# Mutating a minibinder against RecO

The target is DNA repair protein RecO: MARELKEVQGIIFKRQKYKEADLLAKIITKQSGIITLIVKGAMRPKSKLSAATLNFSAGTYVIYTSGHGLSNLRTYKKVQQFDALYRDLTKNAYVSFIFDLIDHAFVEYQPLGQYYNLAVFALEKISAGVDSEMITQIVQMKMLSAYGVKPELSHCVICGKEKGIFDYSIKLGGVICSDHFNVVESRLHLKPKETAILRTIGLLPIERLGTIKVSEESKRATRKAIDRIYRETIDLNLKTKKFLDELKLF

The starting minibinder is: MKEEKKEEREEIMQELYEIFKKFFQKFKDLIEETKDPEIKRLIKKMIKQYIKFFNKLIKEIFER

Structure prediction before any mutation:
Amino acid sequence: MARELKEVQGIIFKRQKYKEADLLAKIITKQSGIITLIVKGAMRPKSKLSAATLNFSAGTYVIYTSGHGLSNLRTYKKVQQFDALYRDLTKNAYVSFIFDLIDHAFVEYQPLGQYYNLAVFALEKISAGVDSEMITQIVQMKMLSAYGVKPELSHCVICGKEKGIFDYSIKLGGVICSDHFNVVESRLHLKPKETAILRTIGLLPIERLGTIKVSEESKRATRKAIDRIYRETIDLNLKTKKFLDELKLF
Amino acid sequence: MKEEKKEEREEIMQELYEIFKKFFQKFKDLIEETKDPEIKRLIKKMIKQYIKFFNKLIKEIFER
Repeated sequence: MARELKEVQGIIFKRQKYKEADLLAKIITKQSGIITLIVKGAMRPKSKLSAATLNFSAGTYVIYTSGHGLSNLRTYKKVQQFDALYRDLTKNAYVSFIFDLIDHAFVEYQPLGQYYNLAVFALEKISAGVDSEMITQIVQMKMLSAYGVKPELSHCVICGKEKGIFDYSIKLGGVICSDHFNVVESRLHLKPKETAILRTIGLLPIERLGTIKVSEESKRATRKAIDRIYRETIDLNLKTKKFLDELKLF
Repeated sequence: MKEEKKEEREEIMQELYEIFKKFFQKFKDLIEETKDPEIKRLIKKMIKQYIKFFNKLIKEIFER
């Protein structure tokens, strides 16, 4: 495919040195999926391209791309920085993990669809001071689908029951109603309200989740459940997750 | 030139975060390698101080 000049909306989330004077910057884009950009001359003092490609910069970028491999950053239009993420080590850690999780679910240039909106949602809500842990749990529950392990949350996986008291079974890949608690040995033994939280954050569109409030006890329980689901169904070992978990112990 | 000062601060902050993450990982690796429980406890205490200093540093940079 021939190279073309293309305008994309996106979020920079990773960068590294490249050759003597350049940077590689990864960007999640609305139009073109995840792309690695060469940012020429970015290591020179006062480079405007360097400033526009700091992690979690978001805006409109003009790129020169063939739709595969490395693309070039040519210029940018309005680009926003999110100071709140650099003021708070924990917020930075959460957002870093979220973007790393999204990045690992897709090959470059694969259309992201709803997952671009999920990245924007997470960036904006955490920057605004909404509960970073809850936003991250929302992202993790929605990202299970992107990893090919979409849980059945709308009804009991055994009998189809939609209402009642539920628990979660990793082996069966979804929720089970209380009629089947005694026949499913691999269930997580979540309290009914904890399973209800997982169902809510997994099923509802993100537009309806920005004000969710959960007790600290329930949040810890759902954190453990989500981490166990990931550990047992996805072969993923992200350094950003390890950093986040270890940072939270101090 | 308020925007240039803000951009320089954000570039410095990104570098500091990368440095912090690298050293934090090295300290965690050292805890895992350490068998003496008292030495392990002292390394954990050092990590807590490292986090406190980093948090103070970022706060002071943003208050400039």

Every structure and binding outcome here is predicted from a modelled interface rather than measured.

## The target's C-terminal end

Q: Binder Ile51, on helix 2, rests against the target's Leu247 and Phe250. Is Ile51Leu likely to strengthen binding?

A: No, it probably weakens it. Leucine keeps Phe250 but loses Leu247. The two side chains are equal in size, so the position of the branch seems to matter. The starting design remains the parent, the best design so far.

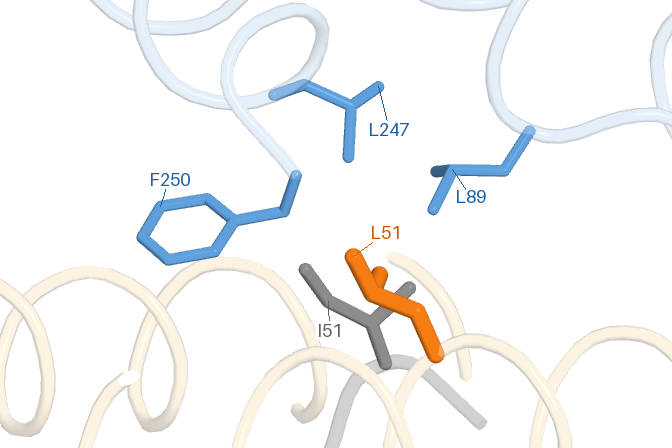
Ile51Leu beside target Leu89, Leu247 and Phe250, with the old side chain gray, the new one orange and target residues blue. The close-ups each come from a single predicted structure, whose polar contacts are dashed; the discussion ignores those that don't recur across predictions.

Q: On binder helix 1, Phe24 lies against target Phe243, Glu246 and Phe250. Does Phe24Val undermine what the parent does well?

A: Yes, predicted binding falls sharply. The mutant has no reliable bound arrangement to inspect, but valine is probably too short to span the surface the ring covers.

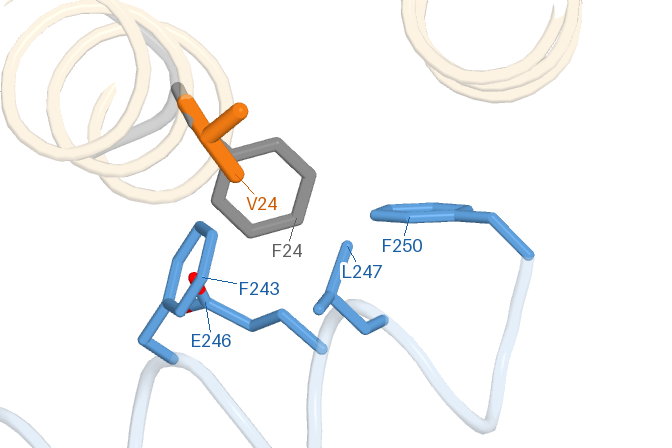
Phe24Val with target Phe243, Glu246, Leu247 and Phe250.

## Around target Tyr86 and Arg87

Q: Binder Met13, on helix 1, leans on target Tyr86. Does the Met13Ser mutant outperform the parent at binding?

A: No, it is predicted to underperform. Serine only grazes Tyr86, and its small, polar side chain probably leaves the ring poorly covered.

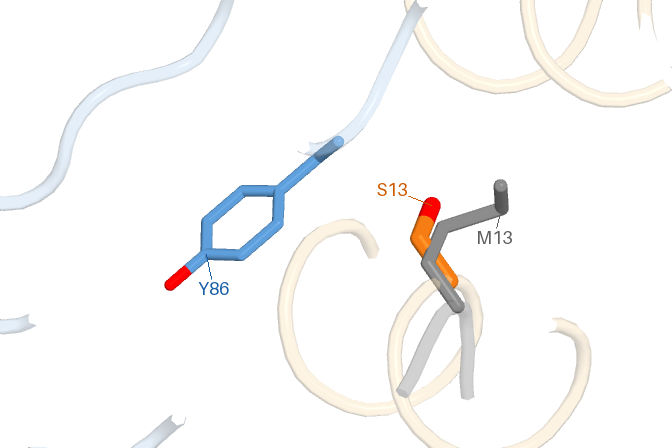
Met13Ser next to target Tyr86.

Q: Take that same methionine against target Tyr86. Does the design bind better with Met13Val?

A: Yes, far better in the prediction, and this mutant becomes the parent. Valine keeps the Tyr86 contact, while binder Glu11 and Lys21 gain hydrogen bonds to target Ser50 and Asn92, respectively. Binder Gln14 loses its hydrogen bond to Tyr86, and binder Phe20 and Ile51 leave target Leu247. A compact, nonpolar side chain may let the helix settle more favorably.

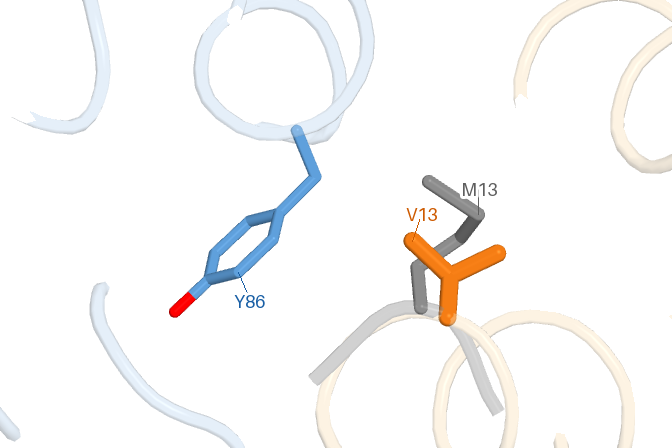
Met13Val next to target Tyr86.

Q: Binder Ile58, on helix 2, now just brushes target Tyr86 and Arg87. Is Ile58Val likely to strengthen binding?

A: No, it probably weakens it greatly. Valine sits against Arg87, and contacts shift elsewhere: binder Lys6 gains a salt bridge to target Asp83, while binder Phe62 leaves that residue and binder Lys21 loses its hydrogen bond. These mixed changes do not readily explain so large a drop.

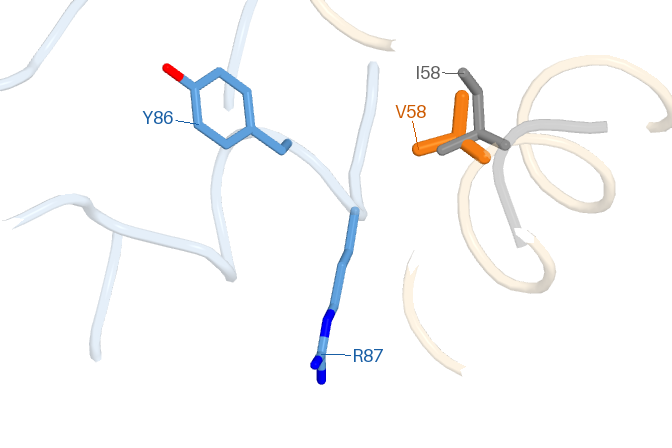
Ile58Val with target Tyr86 and Arg87.

## Target Leu54 and Phe250

Q: On helix 1, binder Glu11 hydrogen-bonds to target Ser50 and touches Leu54. Binder Gln14 meets target Leu54, Asn55 and Tyr86, bonding to the Asn55 backbone, while binder Leu16 has no lasting contact. Do Glu11Tyr, Gln14Glu and Leu16Ala together undermine the parent?

A: Yes, severely, by the prediction. Tyr11 loses the Ser50 bond and scarcely reaches Leu54. Glu14 forms a salt bridge with target Arg15 and still hydrogen-bonds to Asn55, but gives up the backbone bond and Tyr86. Those losses may outweigh the new charge pair, though no single mutation can be blamed.

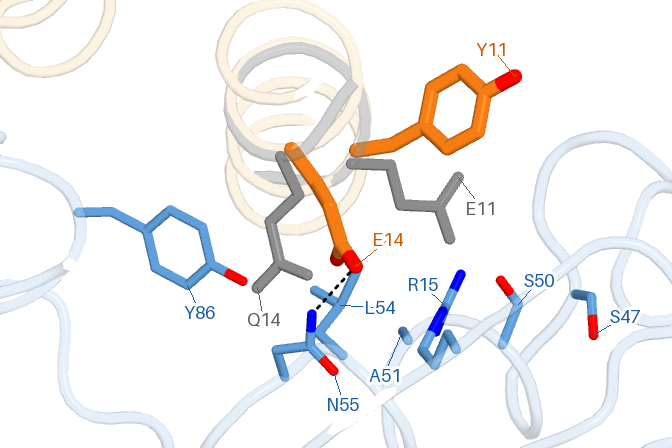
Gln14Glu and Glu11Tyr among target Arg15, Ser50, Leu54, Asn55 and Tyr86.

Q: In this parent, binder Ile51 touches only target Phe250. Does the Ile51Met mutant outperform it?

A: No, its modelled binding is weaker. Methionine reaches target Leu89 and Leu247 as well, but the hydrogen bonds from binder Glu11 and Lys21 disappear. Taken with the leucine result, this suggests that isoleucine's shape matters more than reach.

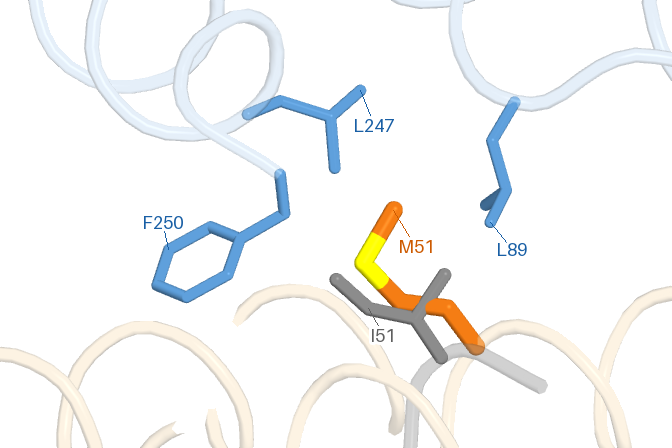
Ile51Met with target Leu89, Leu247 and Phe250.

Q: Binder Glu11 meets target Ser50 and Leu54; on helix 2, binder Ile47 touches target Phe250 and binder Ile58 skims target Tyr86 and Arg87. Does the design bind better with Glu11Tyr, Ile47Ala and Ile58Val?

A: No, it is expected to bind far worse. Tyr11 makes only glancing contact with target Arg15, Met43 and Leu54, while Ala47 keeps Phe250 and Val58 meets Arg87. Ile58Val alone is very costly in this parent, so it could account for the result.

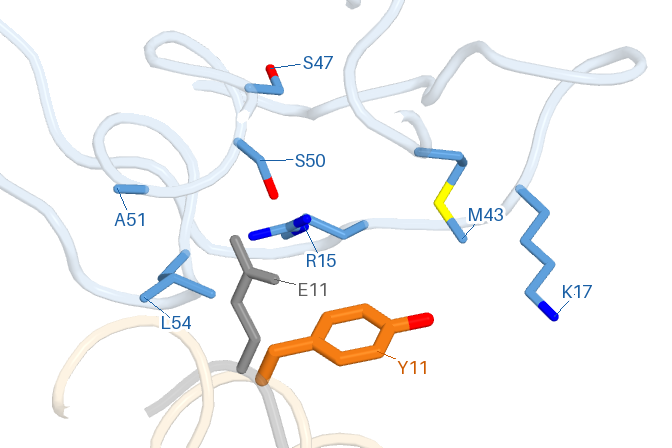
Glu11Tyr near target Arg15, Met43, Ser50 and Leu54.

## The target stretch from Gln81 to Asn92

Q: On helix 1, binder Glu10 sits near the like-charged target Asp83, and binder Lys28 touches target Glu246. Binder Asn55, on helix 2, grazes target Leu89. Are Glu10Met, Lys28Val and Asn55Gln likely to strengthen binding?

A: Yes, likely, and all three pass into the new parent. Met10 lies across target Gln81, Asp83 and Tyr86, Val28 keeps Glu246, and the longer Gln55 hydrogen-bonds to the Leu89 backbone. Binder Glu11 also gains a salt bridge to target Arg15. Trading repulsion for packing and adding a backbone bond plausibly help, but the contributions cannot be separated here.

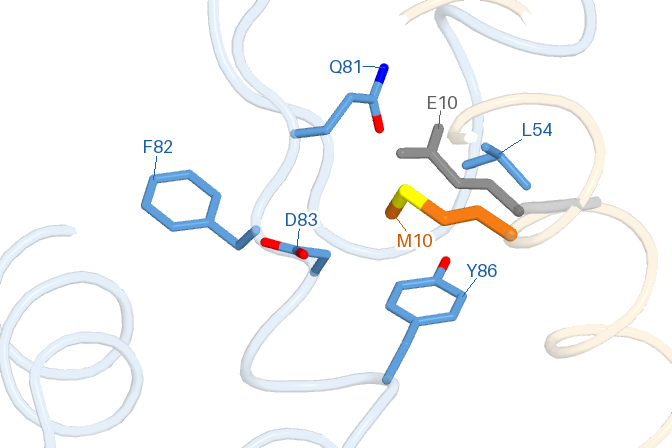
Glu10Met with target Gln81, Asp83 and Tyr86.

Q: Binder Lys21, on helix 1, no longer bonds to target Asn92 but still rests on target Phe243. Does Lys21Gln undermine the parent?

A: No, it is predicted to keep pace, and the parent stays. Glutamine also rests on Phe243, suggesting that this contact needs no positive charge.

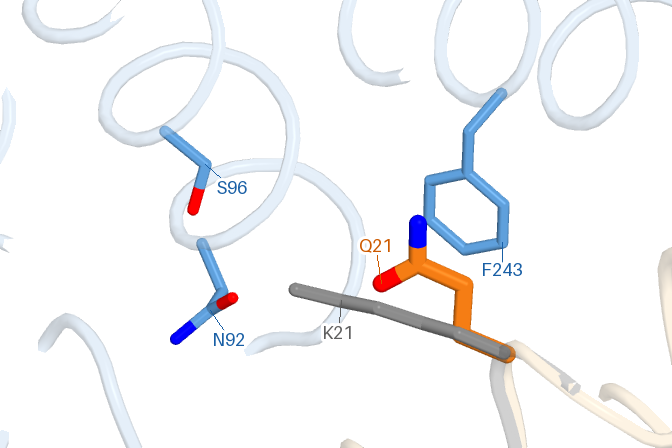
Lys21Gln with target Asn92, Ser96 and Phe243.

Q: Binder Ile58 now lies against target Arg87. Does the Ile58Val mutant outperform this parent?

A: No, they are expected to perform alike, so isoleucine stays. Valine preserves the Arg87 contact, and the other contacts hold. The cost of this mutation in the previous parent apparently depends on the surrounding interface.

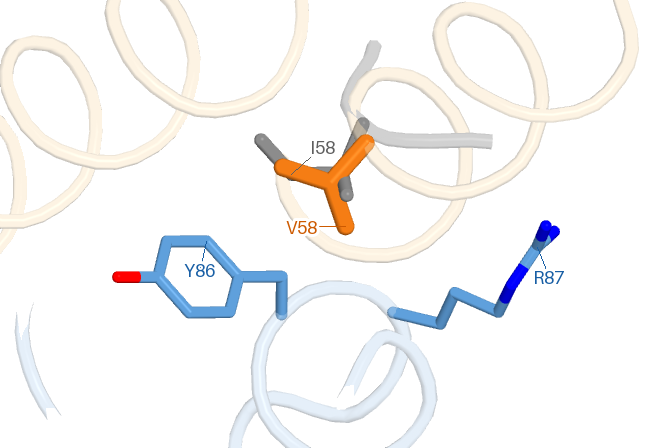
Ile58Val beside target Tyr86 and Arg87.

Q: Binder Glu7, early in helix 1, touches target Ala51, binder Val13 meets target Tyr86, and binder Gln55 bonds to the backbone of target Leu89. Does the design bind better with Glu7Tyr, Val13Tyr and Gln55Met?

A: No, computed binding is far worse. Tyr7 adds target Gln81 and Tyr13 keeps Tyr86, but Met55 loses the hydrogen bond. Binder Glu11 and Gln14 also shed contacts with target Ser50, Ala51 and Leu54. A bulky ring at position 13 may displace helix 1, although that mutation is not tested alone.

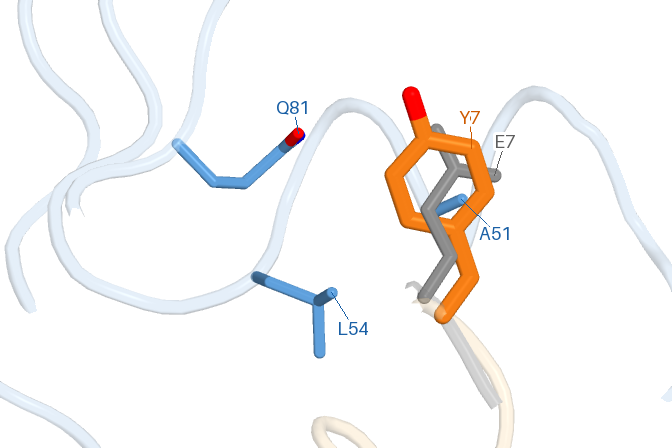
Glu7Tyr with target Ala51, Leu54 and Gln81.

## Target Leu89 and the interface rim

Q: Binder Phe20, on helix 1, bridges target Leu89 and Phe243. Is Phe20Leu likely to strengthen binding?

A: No, it probably weakens it a great deal. Leucine touches both partners, yet binder Lys21 leaves Phe243 for target Ser96, and binder Phe24 loses target Leu247 and Phe250. The larger ring may hold its neighbors in position.

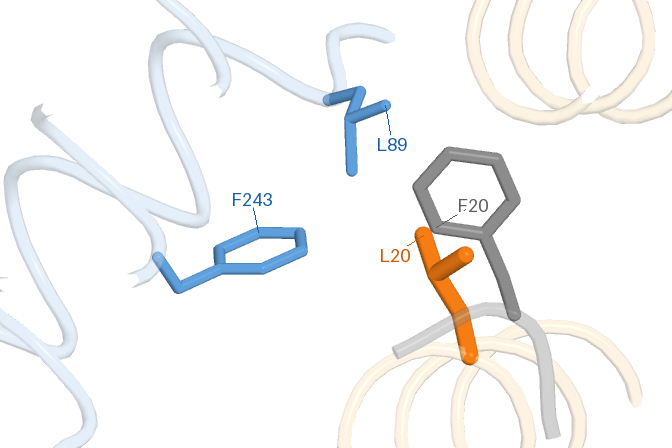
Phe20Leu with target Leu89 and Phe243.

Q: Binder Glu11 now pairs with target Arg15, hydrogen-bonds to Ser50 and the Ala51 backbone, and touches Leu54. Binder Lys22 (helix 1) and Phe53 (helix 2) make no consistent target contact. Do Glu11Tyr, Lys22Glu and Phe53Asp undermine the parent?

A: No, predicted binding keeps pace, and the parent is retained. Tyr11 holds only Leu54, while Glu22 and Asp53 remain off the interface. The polar contacts of Glu11 seem dispensable, unless the other mutations compensate.

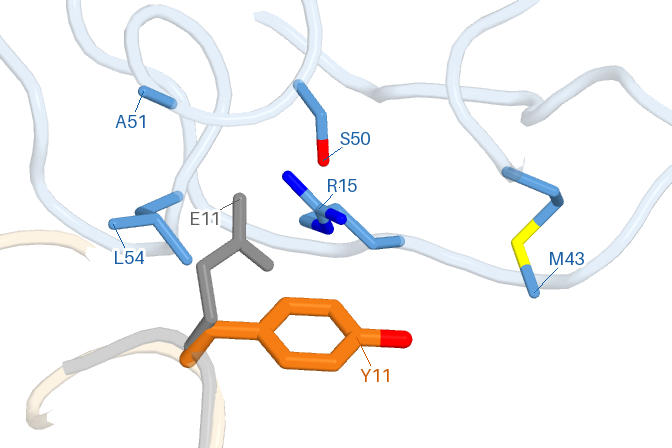
Glu11Tyr with target Arg15, Ser50, Ala51 and Leu54.

Q: Binder Gln55 donates a hydrogen bond to the backbone of target Leu89. Does the Gln55Val mutant outperform the parent?

A: No, their modelled binding is alike, and glutamine stays. Valine nestles against Leu89, and binder Asp29 gains a salt bridge to target Lys242. These contacts may offset the lost bond.

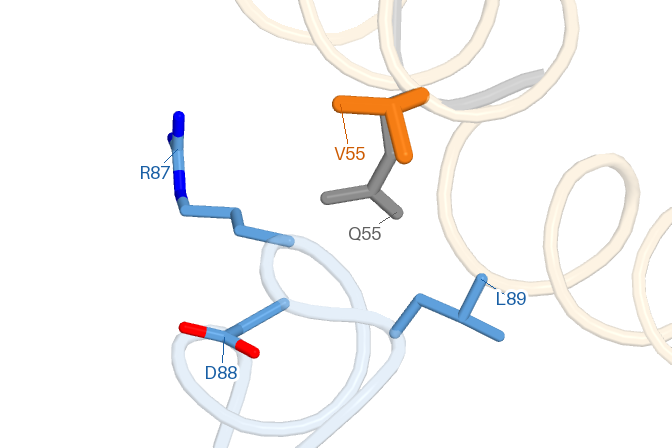
Gln55Val with target Arg87, Asp88 and Leu89.

## The whole interface

The best design carries Glu10Met, Met13Val, Lys28Val and Asn55Gln. Its interface is modelled with confidence, and it is predicted to bind far better than the start.

Its sequence is: MKEEKKEERMEIVQELYEIFKKFFQKFVDLIEETKDPEIKRLIKKMIKQYIKFFQKLIKEIFER

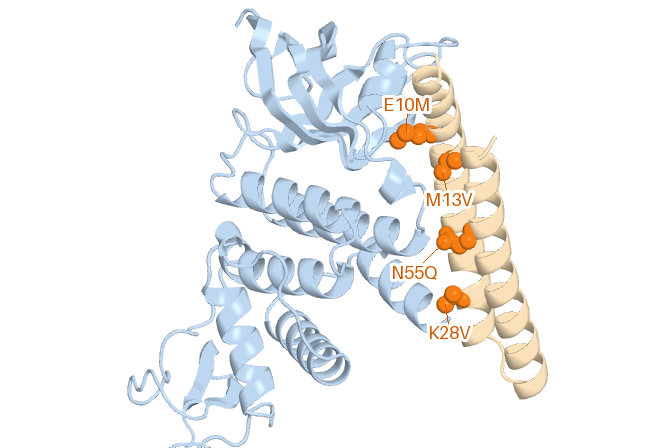
The final complex, with the target pale blue, the binder pale orange and side chains that differ from the start as orange spheres.

The predictions favor a binder with phenylalanines at 20 and 24 and isoleucine at 51, together covering target Leu89, Phe243, Leu247 and Phe250. Against target Tyr86 they favor compact, nonpolar Val13, probably helped by an uncharged Met10 beside target Asp83. Binder Gln14 and Tyr17 hydrogen-bond to the target backbone, though neither is tested alone. Binder positions 21 and 55, and apparently 11, allow some variation.

The predictions argue against shrinking either phenylalanine, reshaping Ile51, or placing serine, and possibly a bulky ring, at 13. Isoleucine is the safer choice at 58, where valine is tolerated in only one of the two parents tried.